Biochemist: The target is the chloroplast photosystem II extrinsic protein U of Phaeodactylum tricornutum: AIRDYENVGYLGGSEIVDVNNANVRVYLKMPGLYPTLAGKIASNGPYNAVGDLYNIPGLSGKEKELLKKYESRFTAQKPQADYVIDRFNNGLYR

The starting binder is an antibody Fv: VH: QITLKESGPTLVKPTQTLTLTCTFSGFSLGTGFVLVSWIRQPPGKALEWLASIFLIDLKDYNPSLKSRLTVTKDTSKNQVVLTMTNMDPVDTATYYCARLYDQSFDYWGQGTLVTVSS VL: DIQMTQSPSSLSTSVGDRVTITCRASQDIDDNFAWYQQKPGKAPKLLIYDADKLESGVASRFSGSGSGTDFTFTISSLQPEDVATYFCQQMLDDLATFGQGTKLEIK

Predicted starting complex, target first:
């Protein structure tokens, strides 16, 4: 899988995180999200847009506040099989 | 009704491996996004979180004990298993399994006292 | 690693009195904070989550407040059944840590 993931920083190297492709532990950079909300984000994808995060079933009021707090730090890129497979692996994402 | 229960040996000799099983009912891993966690409490001392596990093999361990801990699951039996190697008398404690939801532990097992002595 | 410093370590007071227990986190944890009650020989029971939210089925005399680094737990009017040890807990991220506890007794 060759192509064309546009910004590998979205996988943990920048302030913006791709909710469709990033490893669940990348959300450790966003205090309060890991493990519960991060796990919900990673388990309920893919998303067509960041606003679709609010459609995750069973979000608490606090989780909705957290989504709003970090909303500008999310992006939803096209799912890439190589990254989707690794969303839950025990990598060095910080 | 949500319940958790710990089972396993109550006496372990130093250097042996402890294996504890948490059997839970009234919920399943993955539904409502909950984790099962292991927490211990030495007599008269503070609670210490050990490990958590979720359905998709998301696992987290207390960094100070990570080299000694393994957590696994059997979702068909609603069981989570903790293995802790190289037990020492300082590891004597009541061991609890608990449900982690939304950054807090809302349901706990009754606990099982594990004594480590020669 | 986030340390929780709880005070006092023990407290003896009378039925009907107001009880206050505090916890300080070594860094800002926002409201990722809970209070537990533990009676002798029993597992902890969650009382307060998100710093100030009462868990379902918990008596309204219990309350919590604070955010950031300083948190307070209050029993507005102590009842005999409230004799227990109380613990605070943080979980900002992947590591949960607990305070050392406050043993509450009745004079």
């Amino acid at each position: 899988a060759i192509r064309d993931y546009e910004n590998v920083g979205y996988l943990g190297g920048s302030e913006i995180v791709d909710v469709n492709n990033a490893n669940v532990r990348v959300y450790l950079k966003m205090p309060g999200l890991y493990p519960t909300l991060a796990g919900k984000i990673a388990s309920n994808g893919p998303y067509n847009a960041v606003g679709d995060l609010y459609n995750i079933p069973g979000l608490s009021g606090k989780e909705k506040e957290l989504l709003k707090k970090y909303e500008s730090r999310f992006t939803a890129q096209k799912p890439q099989a190589d990254y989707v497979i690794d969303r839950f692996n025990n990598g060095l994402y910080r | 009704q949500i319940t958790l229960k710990e089972s396993g040996p109550t006496l372990v000799k130093p250097t042996q491996t402890l294996t504890l099983t948490c059997t839970f009912s009234g919920f399943s891993l993955g539904t409502g996004f909950v984790l099962v966690s292991w927490i211990r409490q030495p007599p008269g001392k503070a609670l210490e979180w050990l490990a958590s596990i979720f359905l998709i093999d998301l696992k987290d361990y207390n960094p100070s004990l990570k080299s000694r801990l393994t957590v696994t699951k059997d979702t068909s039996k609603n069981q989570v298993v903790l293995t802790m190697t190289n037990m020492d008398p300082v590891d004597t404690a009541t061991y609890y399994c608990a449900r982690l939801y939304d950054q807090s532990f809302d349901y706990w097992g009754q606990g099982t006292l594990v004594t480590v002595s020669s | 690693d986030i340390q929780m410093t709880q005070s006092p370590s023990s407290l003896s007071t009378s039925v009907g009195d107001r009880v206050t227990i505090t916890c300080r986190a070594s860094q800002d944890i926002d409201d990722n904070f809970a209070w537990y009650q533990q009676k002798p020989g029993k597992a902890p029971k969650l009382l307060i989550y998100d710093a100030d939210k009462l868990e379902s089925g918990v008596a309204s005399r219990f309350s919590g407040s604070g955010s950031g680094t300083d948190f307070t737990f209050t029993i507005s009017s102590l009842q005999p059944e409230d004799v227990a040890t109380y613990f605070c807990q943080q979980m900002l991220d992947d590591l949960a840590t607990f305070g050392q506890g406050t043993k509450l007794e009745i004079k």

Where do they meet?

Structural biologist: On a partly helical surface of the target, with hydrophobic patches at Pro31, Pro35 and Phe88 and positive charges at Arg25, Lys62 and Lys69. The structures are models, so every effect on binding is computed rather than measured. Numbering is sequential along each chain. I call antibody residues heavy or light; all others are the target's.

Biochemist: What happens with heavy K59Y + heavy Q103Y + light N32Q?

Structural biologist: All three original residues make hydrogen bonds: heavy Lys59 through its backbone to Arg25, heavy Gln103 to Thr36 and the Tyr34 backbone, and light Asn32 to Lys62. The candidate is predicted to impair binding. It has no reliable pose, and no single swap can be blamed.

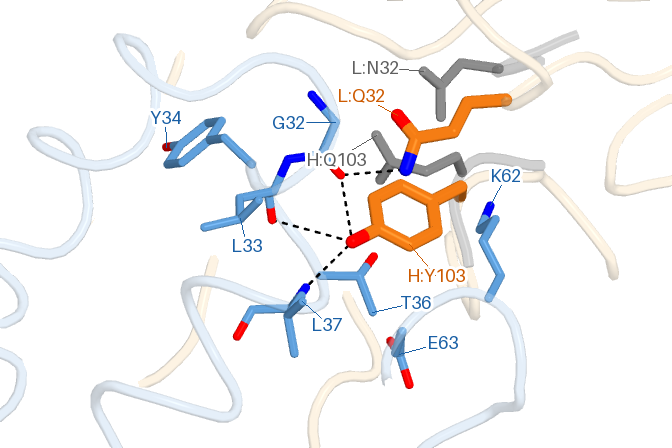
Heavy Q103Y + light N32Q near target Tyr34, Thr36 and Lys62, with old side chains gray, new ones orange and target residues blue. In every panel, a dashed line is a polar contact in that particular model; the text counts only contacts that most of the models share.

Biochemist: And light L92R?

Structural biologist: Light Leu92 rests on Pro31 and shares a backbone hydrogen bond with Gly32. The swap is computed to be favorable, giving the best design so far. Arginine keeps only the Pro31 contact, and light Asp31 loses its salt bridge to Lys62. The heavy chain gains some packing, but the contacts offer no clear explanation.

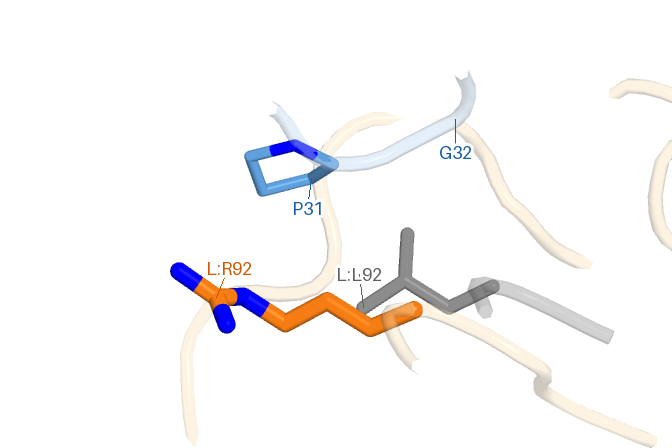
Light L92R beside target Pro31 and Gly32.

Biochemist: Building on that, what about heavy Y101K?

Structural biologist: Heavy Tyr101 lies against Thr36 and hydrogen-bonds to Lys40 and Glu63. Predicted binding is about unchanged, so tyrosine stays. Lysine only grazes Thr36, but neighboring heavy Asp102 gains a salt bridge to Lys40, which may compensate.

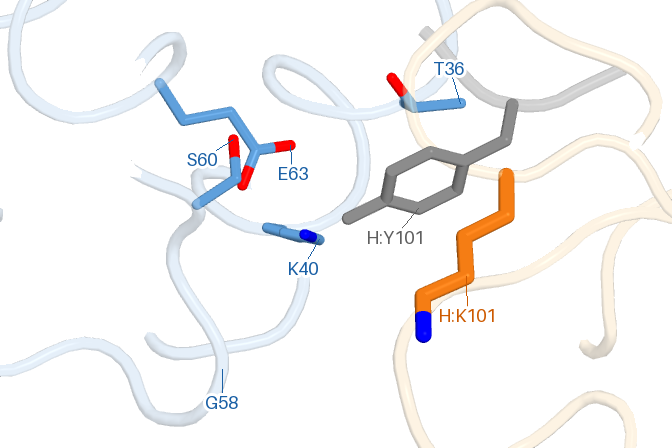
Heavy Y101K with target Thr36, Lys40 and Glu63.

Biochemist: How does heavy I56Y + heavy L58I fare?

Structural biologist: In CDR-H2, heavy Ile56 touches Phe88, while heavy Leu58 touches Val24, Tyr34 and Asn90. The pair is predicted to improve binding and joins light Arg92 in the best design so far. Tyrosine stays on Phe88, and isoleucine trades Tyr34 for Phe88. Heavy Leu55 also reaches that ring, and heavy Phe54 meets Pro35 and Gly39. Fuller burial of these hydrophobic patches probably helps, though neither swap can take sole credit.

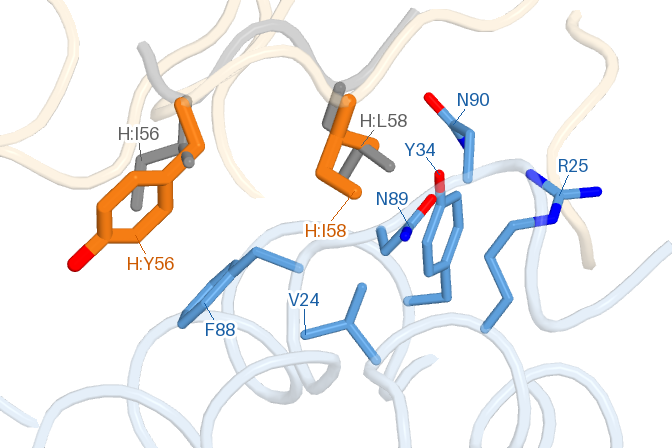
Heavy I56Y + heavy L58I near target Val24, Phe88 and Asn90.

Biochemist: What about heavy L55I in the same loop?

Structural biologist: Heavy Leu55 leans on Phe88. The swap is computed to be neutral and is not kept. Isoleucine touches the same ring, suggesting that either aliphatic shape serves.

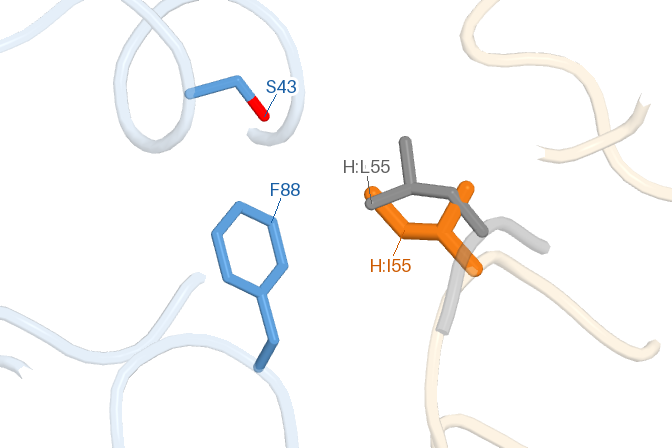
Heavy L55I with target Ser43 and Phe88.

Biochemist: And heavy F54Q + light D50W + light R92W?

Structural biologist: Heavy Phe54 covers Pro35 and Gly39, light Asp50 forms a salt bridge with Lys62, and light Arg92 touches Pro31. This combination is computed to be unfavorable. Glutamine meets Phe88 instead, light Trp50 lies against Lys62 and Leu66, and light Trp92 stays on Pro31. The new packing may not repay the lost charge pair and reduced cover over Pro35.

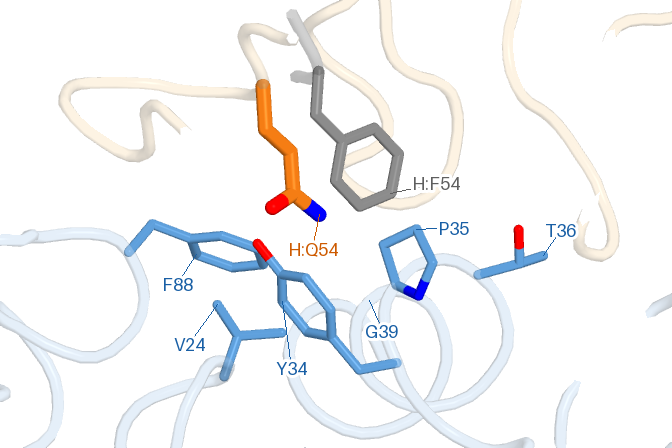
Heavy F54Q near target Pro35, Gly39 and Phe88.

Biochemist: What does heavy F33I + heavy Q103H do?

Structural biologist: Heavy Phe33 lies along a helix at Gly39, Lys40 and Ser43, its backbone hydrogen-bonded to Thr36. Heavy Gln103 bonds to Lys62 and the backbones of Gly32 and Tyr34. The pair is predicted to impair binding slightly. The backbone bonds survive, but isoleucine packs against Thr36 instead of Ser43, and histidine misses Lys62. Either difference could account for the small cost.

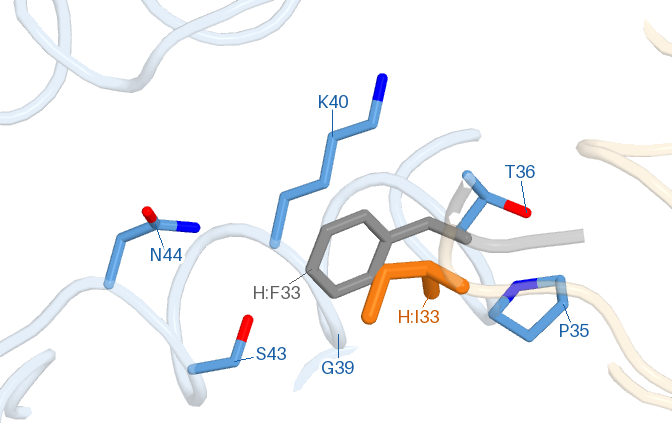
Heavy F33I beside target Thr36, Gly39, Lys40 and Ser43.

Biochemist: How about heavy L35T + heavy Q103W + light D30E?

Structural biologist: Heavy Leu35 touches Pro35, heavy Gln103 nestles against Gly32 with those hydrogen bonds, and light Asp30 pairs with Lys69. The result is computed to be strongly unfavorable, with no dependable placement of the antibody. Tryptophan may be too bulky so near the target backbone, but its effect is not isolated.

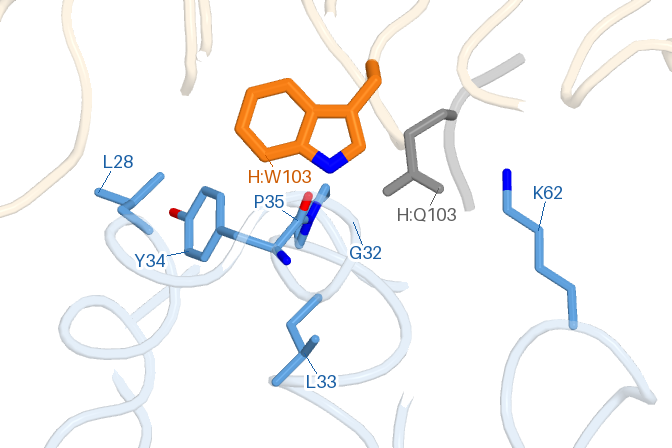
Heavy Q103W near target Gly32, Tyr34 and Lys62.

Biochemist: And heavy D60I + light D50I?

Structural biologist: Heavy Asp60 forms a salt bridge with Arg25 and a hydrogen bond with Tyr34, while light Asp50 pairs with Lys62. Replacing both is predicted to impair binding severely, and the pose becomes uncertain. Isoleucine can supply neither the charge nor the side-chain hydrogen bond, so at least one of these acids probably matters.

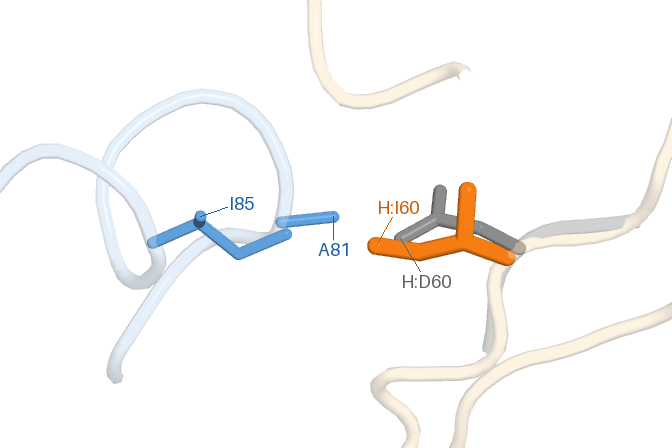
Heavy D60I near target Ala81 and Ile85, with the old binder overlaid on the new pose.

Biochemist: What about heavy F33S + light D30V + light N32K?

Structural biologist: Heavy Phe33 covers the Gly39 helix, light Asp30 pairs with Lys69, and light Asn32 bonds to Lys62. This candidate is computed to be highly unfavorable. Its geometry is too uncertain to read, but losing a ring, removing an acid and placing a positive charge near Lys62 could each hurt.

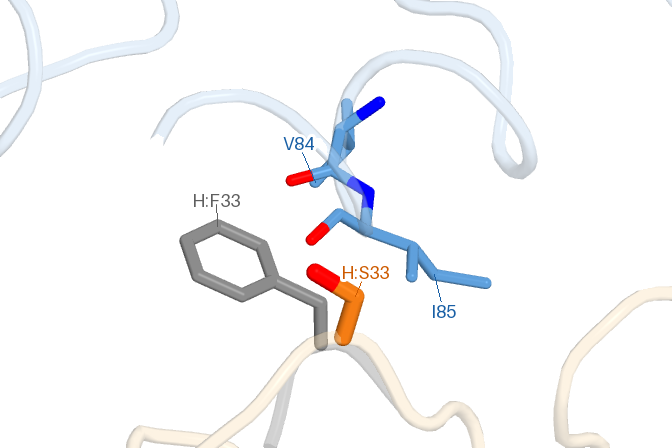
Heavy F33S near target Val84 and Ile85, with the old binder overlaid on the new pose.

Biochemist: And heavy Y56F alone?

Structural biologist: Heavy Tyr56 sits against Phe88. Removing its hydroxyl is predicted to impair binding greatly, leaving no trustworthy pose. The contacts do not explain this, since the hydroxyl has no modeled hydrogen bond to the target.

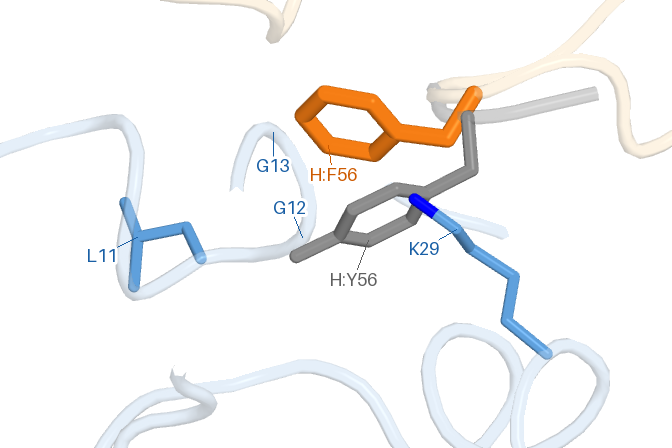
Heavy Y56F near target Leu11, Gly12 and Lys29, with the old binder overlaid on the new pose.

Biochemist: What happens with heavy Y101D?

Structural biologist: Heavy Tyr101 now touches Thr36 and bonds to Lys40. Aspartate is computed to be strongly unfavorable. It hardly reaches Thr36, and elsewhere heavy Asp60 loses its salt bridge to Arg25. Lysine gives up similar contacts at no apparent cost, so charge is the likelier cause: another acid near Glu63 and heavy Asp102 may be repelled.

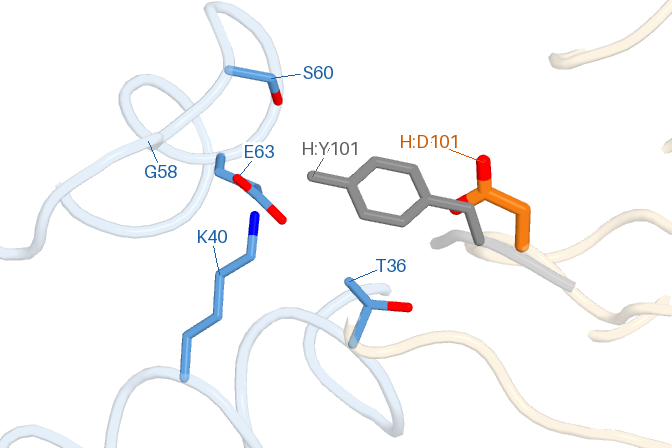
Heavy Y101D with target Thr36, Lys40 and Glu63.

Biochemist: How does heavy F33T + heavy Y56S compare?

Structural biologist: Heavy Phe33 spans Gly39, Lys40 and Ser43, and heavy Tyr56 meets Phe88. These swaps are predicted to impair binding severely. Threonine keeps the backbone bond to Thr36 but packs only against Lys40, while serine still touches Phe88. Such small side chains probably bury much less surface than the rings.

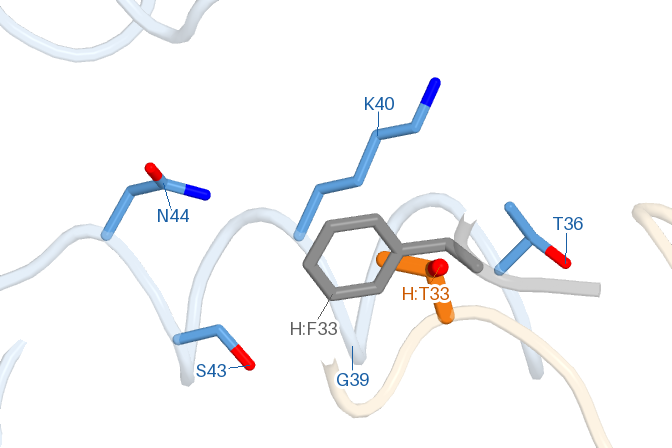
Heavy F33T beside target Thr36, Gly39, Lys40 and Ser43.

Biochemist: And heavy F33L by itself?

Structural biologist: It replaces the same ring on the Gly39 helix and is computed to be highly unfavorable. No convincing pose emerges. Hydrophobicity alone seems insufficient, and a flat ring may fit best over glycine, though the much milder result for the isoleucine-containing candidate remains unexplained.

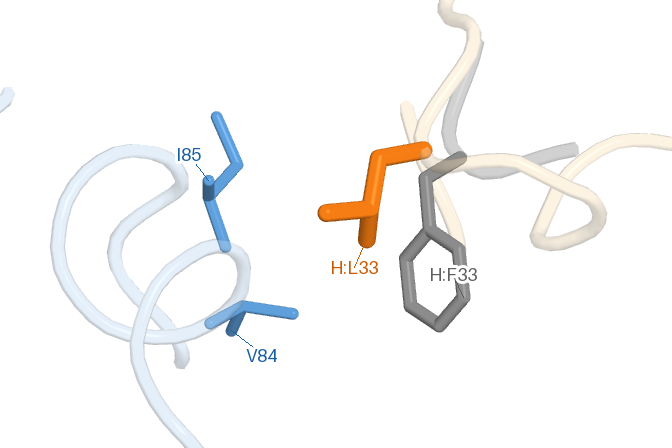
Heavy F33L near target Val84 and Ile85, with the old binder overlaid on the new pose.

Biochemist: What about heavy D102S + light D94E?

Structural biologist: Heavy Asp102 bonds through its backbone to Thr36 and sits near the like-charged Glu63. Light Asp94 pairs with Arg25 and touches Leu28 and Tyr34. Predicted binding stays about level, and neither swap is adopted. Serine retains the backbone bond, and glutamate preserves its predecessor's contacts. Any relief of repulsion may be offset by heavy Gln103 losing its bond to Lys62.

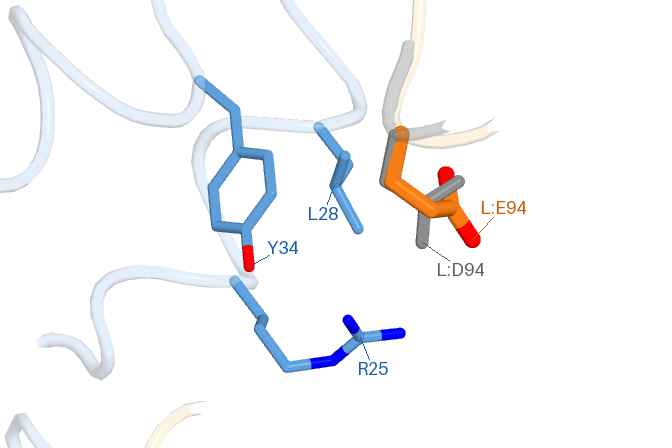
Light D94E with target Arg25, Leu28 and Tyr34.

Biochemist: And heavy D102S + light N32L + light R92D?

Structural biologist: Heavy Asp102 adjoins Thr36 and Glu63, light Asn32 bonds to Lys62, and light Arg92 rests on Pro31. Together the swaps are predicted to impair binding. Serine keeps the Thr36 bond and leucine reaches Pro31 and Gly32, but aspartate scarcely contacts Pro31. Heavy Phe54 and heavy Leu55 also lose packing, so poorer hydrophobic coverage may be responsible.

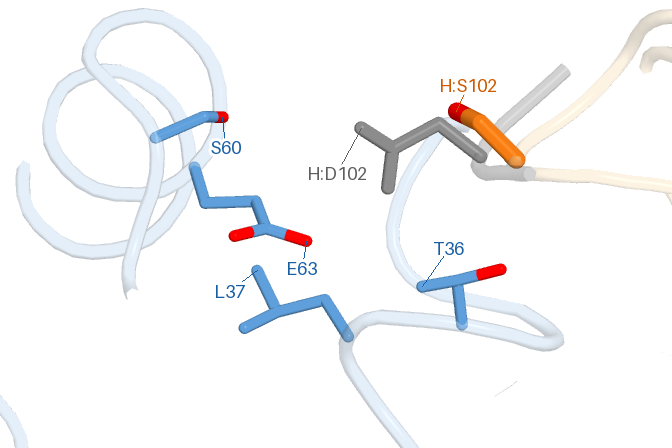
Heavy D102S near target Thr36, Ser60 and Glu63.

Biochemist: And heavy D102S + light N32L + light R92N?

Structural biologist: The same residues are replaced, again starting from contacts with Thr36, Glu63, Lys62 and Pro31. This candidate is predicted to improve binding and becomes the best design so far. Serine holds the Thr36 bond, leucine covers Pro31 and Gly32, and asparagine stays against Pro31. Only light position 92 differs from the previous candidate, so asparagine is favored over aspartate here, perhaps because a short, charged side chain is costly to bury against proline.

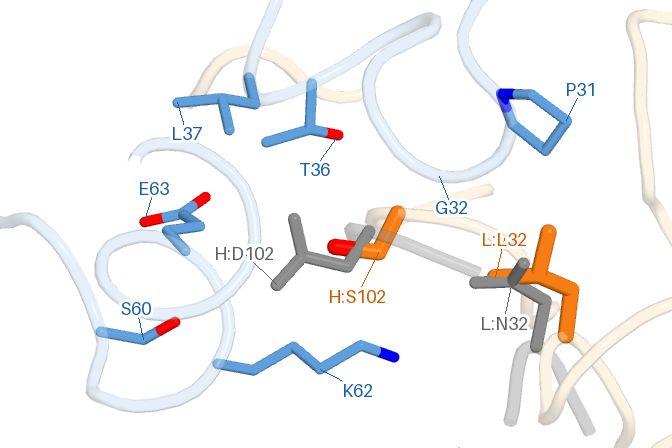
Heavy D102S + light N32L near target Pro31, Gly32, Thr36 and Glu63.

Biochemist: Which design is best overall?

Structural biologist: That one, carrying heavy I56Y + heavy L58I + heavy D102S + light N32L + light L92N relative to the start. It is predicted to bind far better, with a confidently modeled interface.

Its sequence is: VH: QITLKESGPTLVKPTQTLTLTCTFSGFSLGTGFVLVSWIRQPPGKALEWLASIFLYDIKDYNPSLKSRLTVTKDTSKNQVVLTMTNMDPVDTATYYCARLYSQSFDYWGQGTLVTVSS VL: DIQMTQSPSSLSTSVGDRVTITCRASQDIDDLFAWYQQKPGKAPKLLIYDADKLESGVASRFSGSGSGTDFTFTISSLQPEDVATYFCQQMNDDLATFGQGTKLEIK

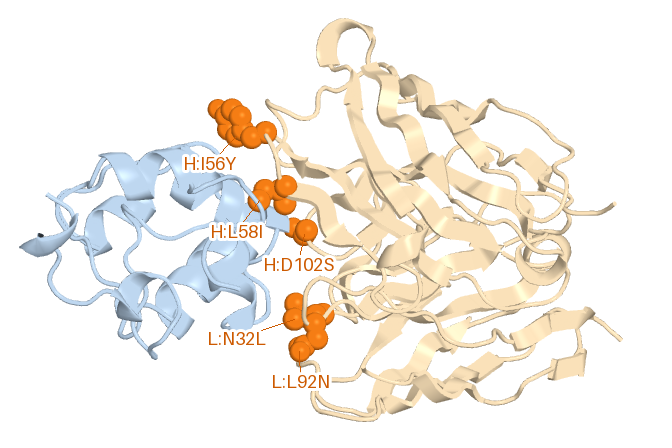
The whole final complex, with the target pale blue, the binder pale orange and side chains that differ from the start as orange spheres.

Biochemist: So what does this target want from a binder?

Structural biologist: The predictions favor hydrophobic cover: heavy Phe33 on the Gly39 helix, heavy Leu35 and heavy Phe54 on Pro35, and heavy Tyr56 with aliphatic neighbors at heavy positions 55 and 58 around Phe88. At Pro31, they favor light Leu32 and light Asn92, in combination with heavy Ser102.

The favored design also meets positive charges with acids: heavy Asp60 and light Asp94 at Arg25, light Asp31 and light Asp50 at Lys62, and light Asp30 at Lys69. Heavy Gln103 supplies hydrogen bonds to the target backbone.

The clearest things to avoid are leucine at heavy 33, phenylalanine at heavy 56, and aspartate at heavy 101 or light 92. Large aromatics at heavy 103 and hydrophobic replacements for the paired acids also look unfavorable, though that evidence comes only from combined swaps.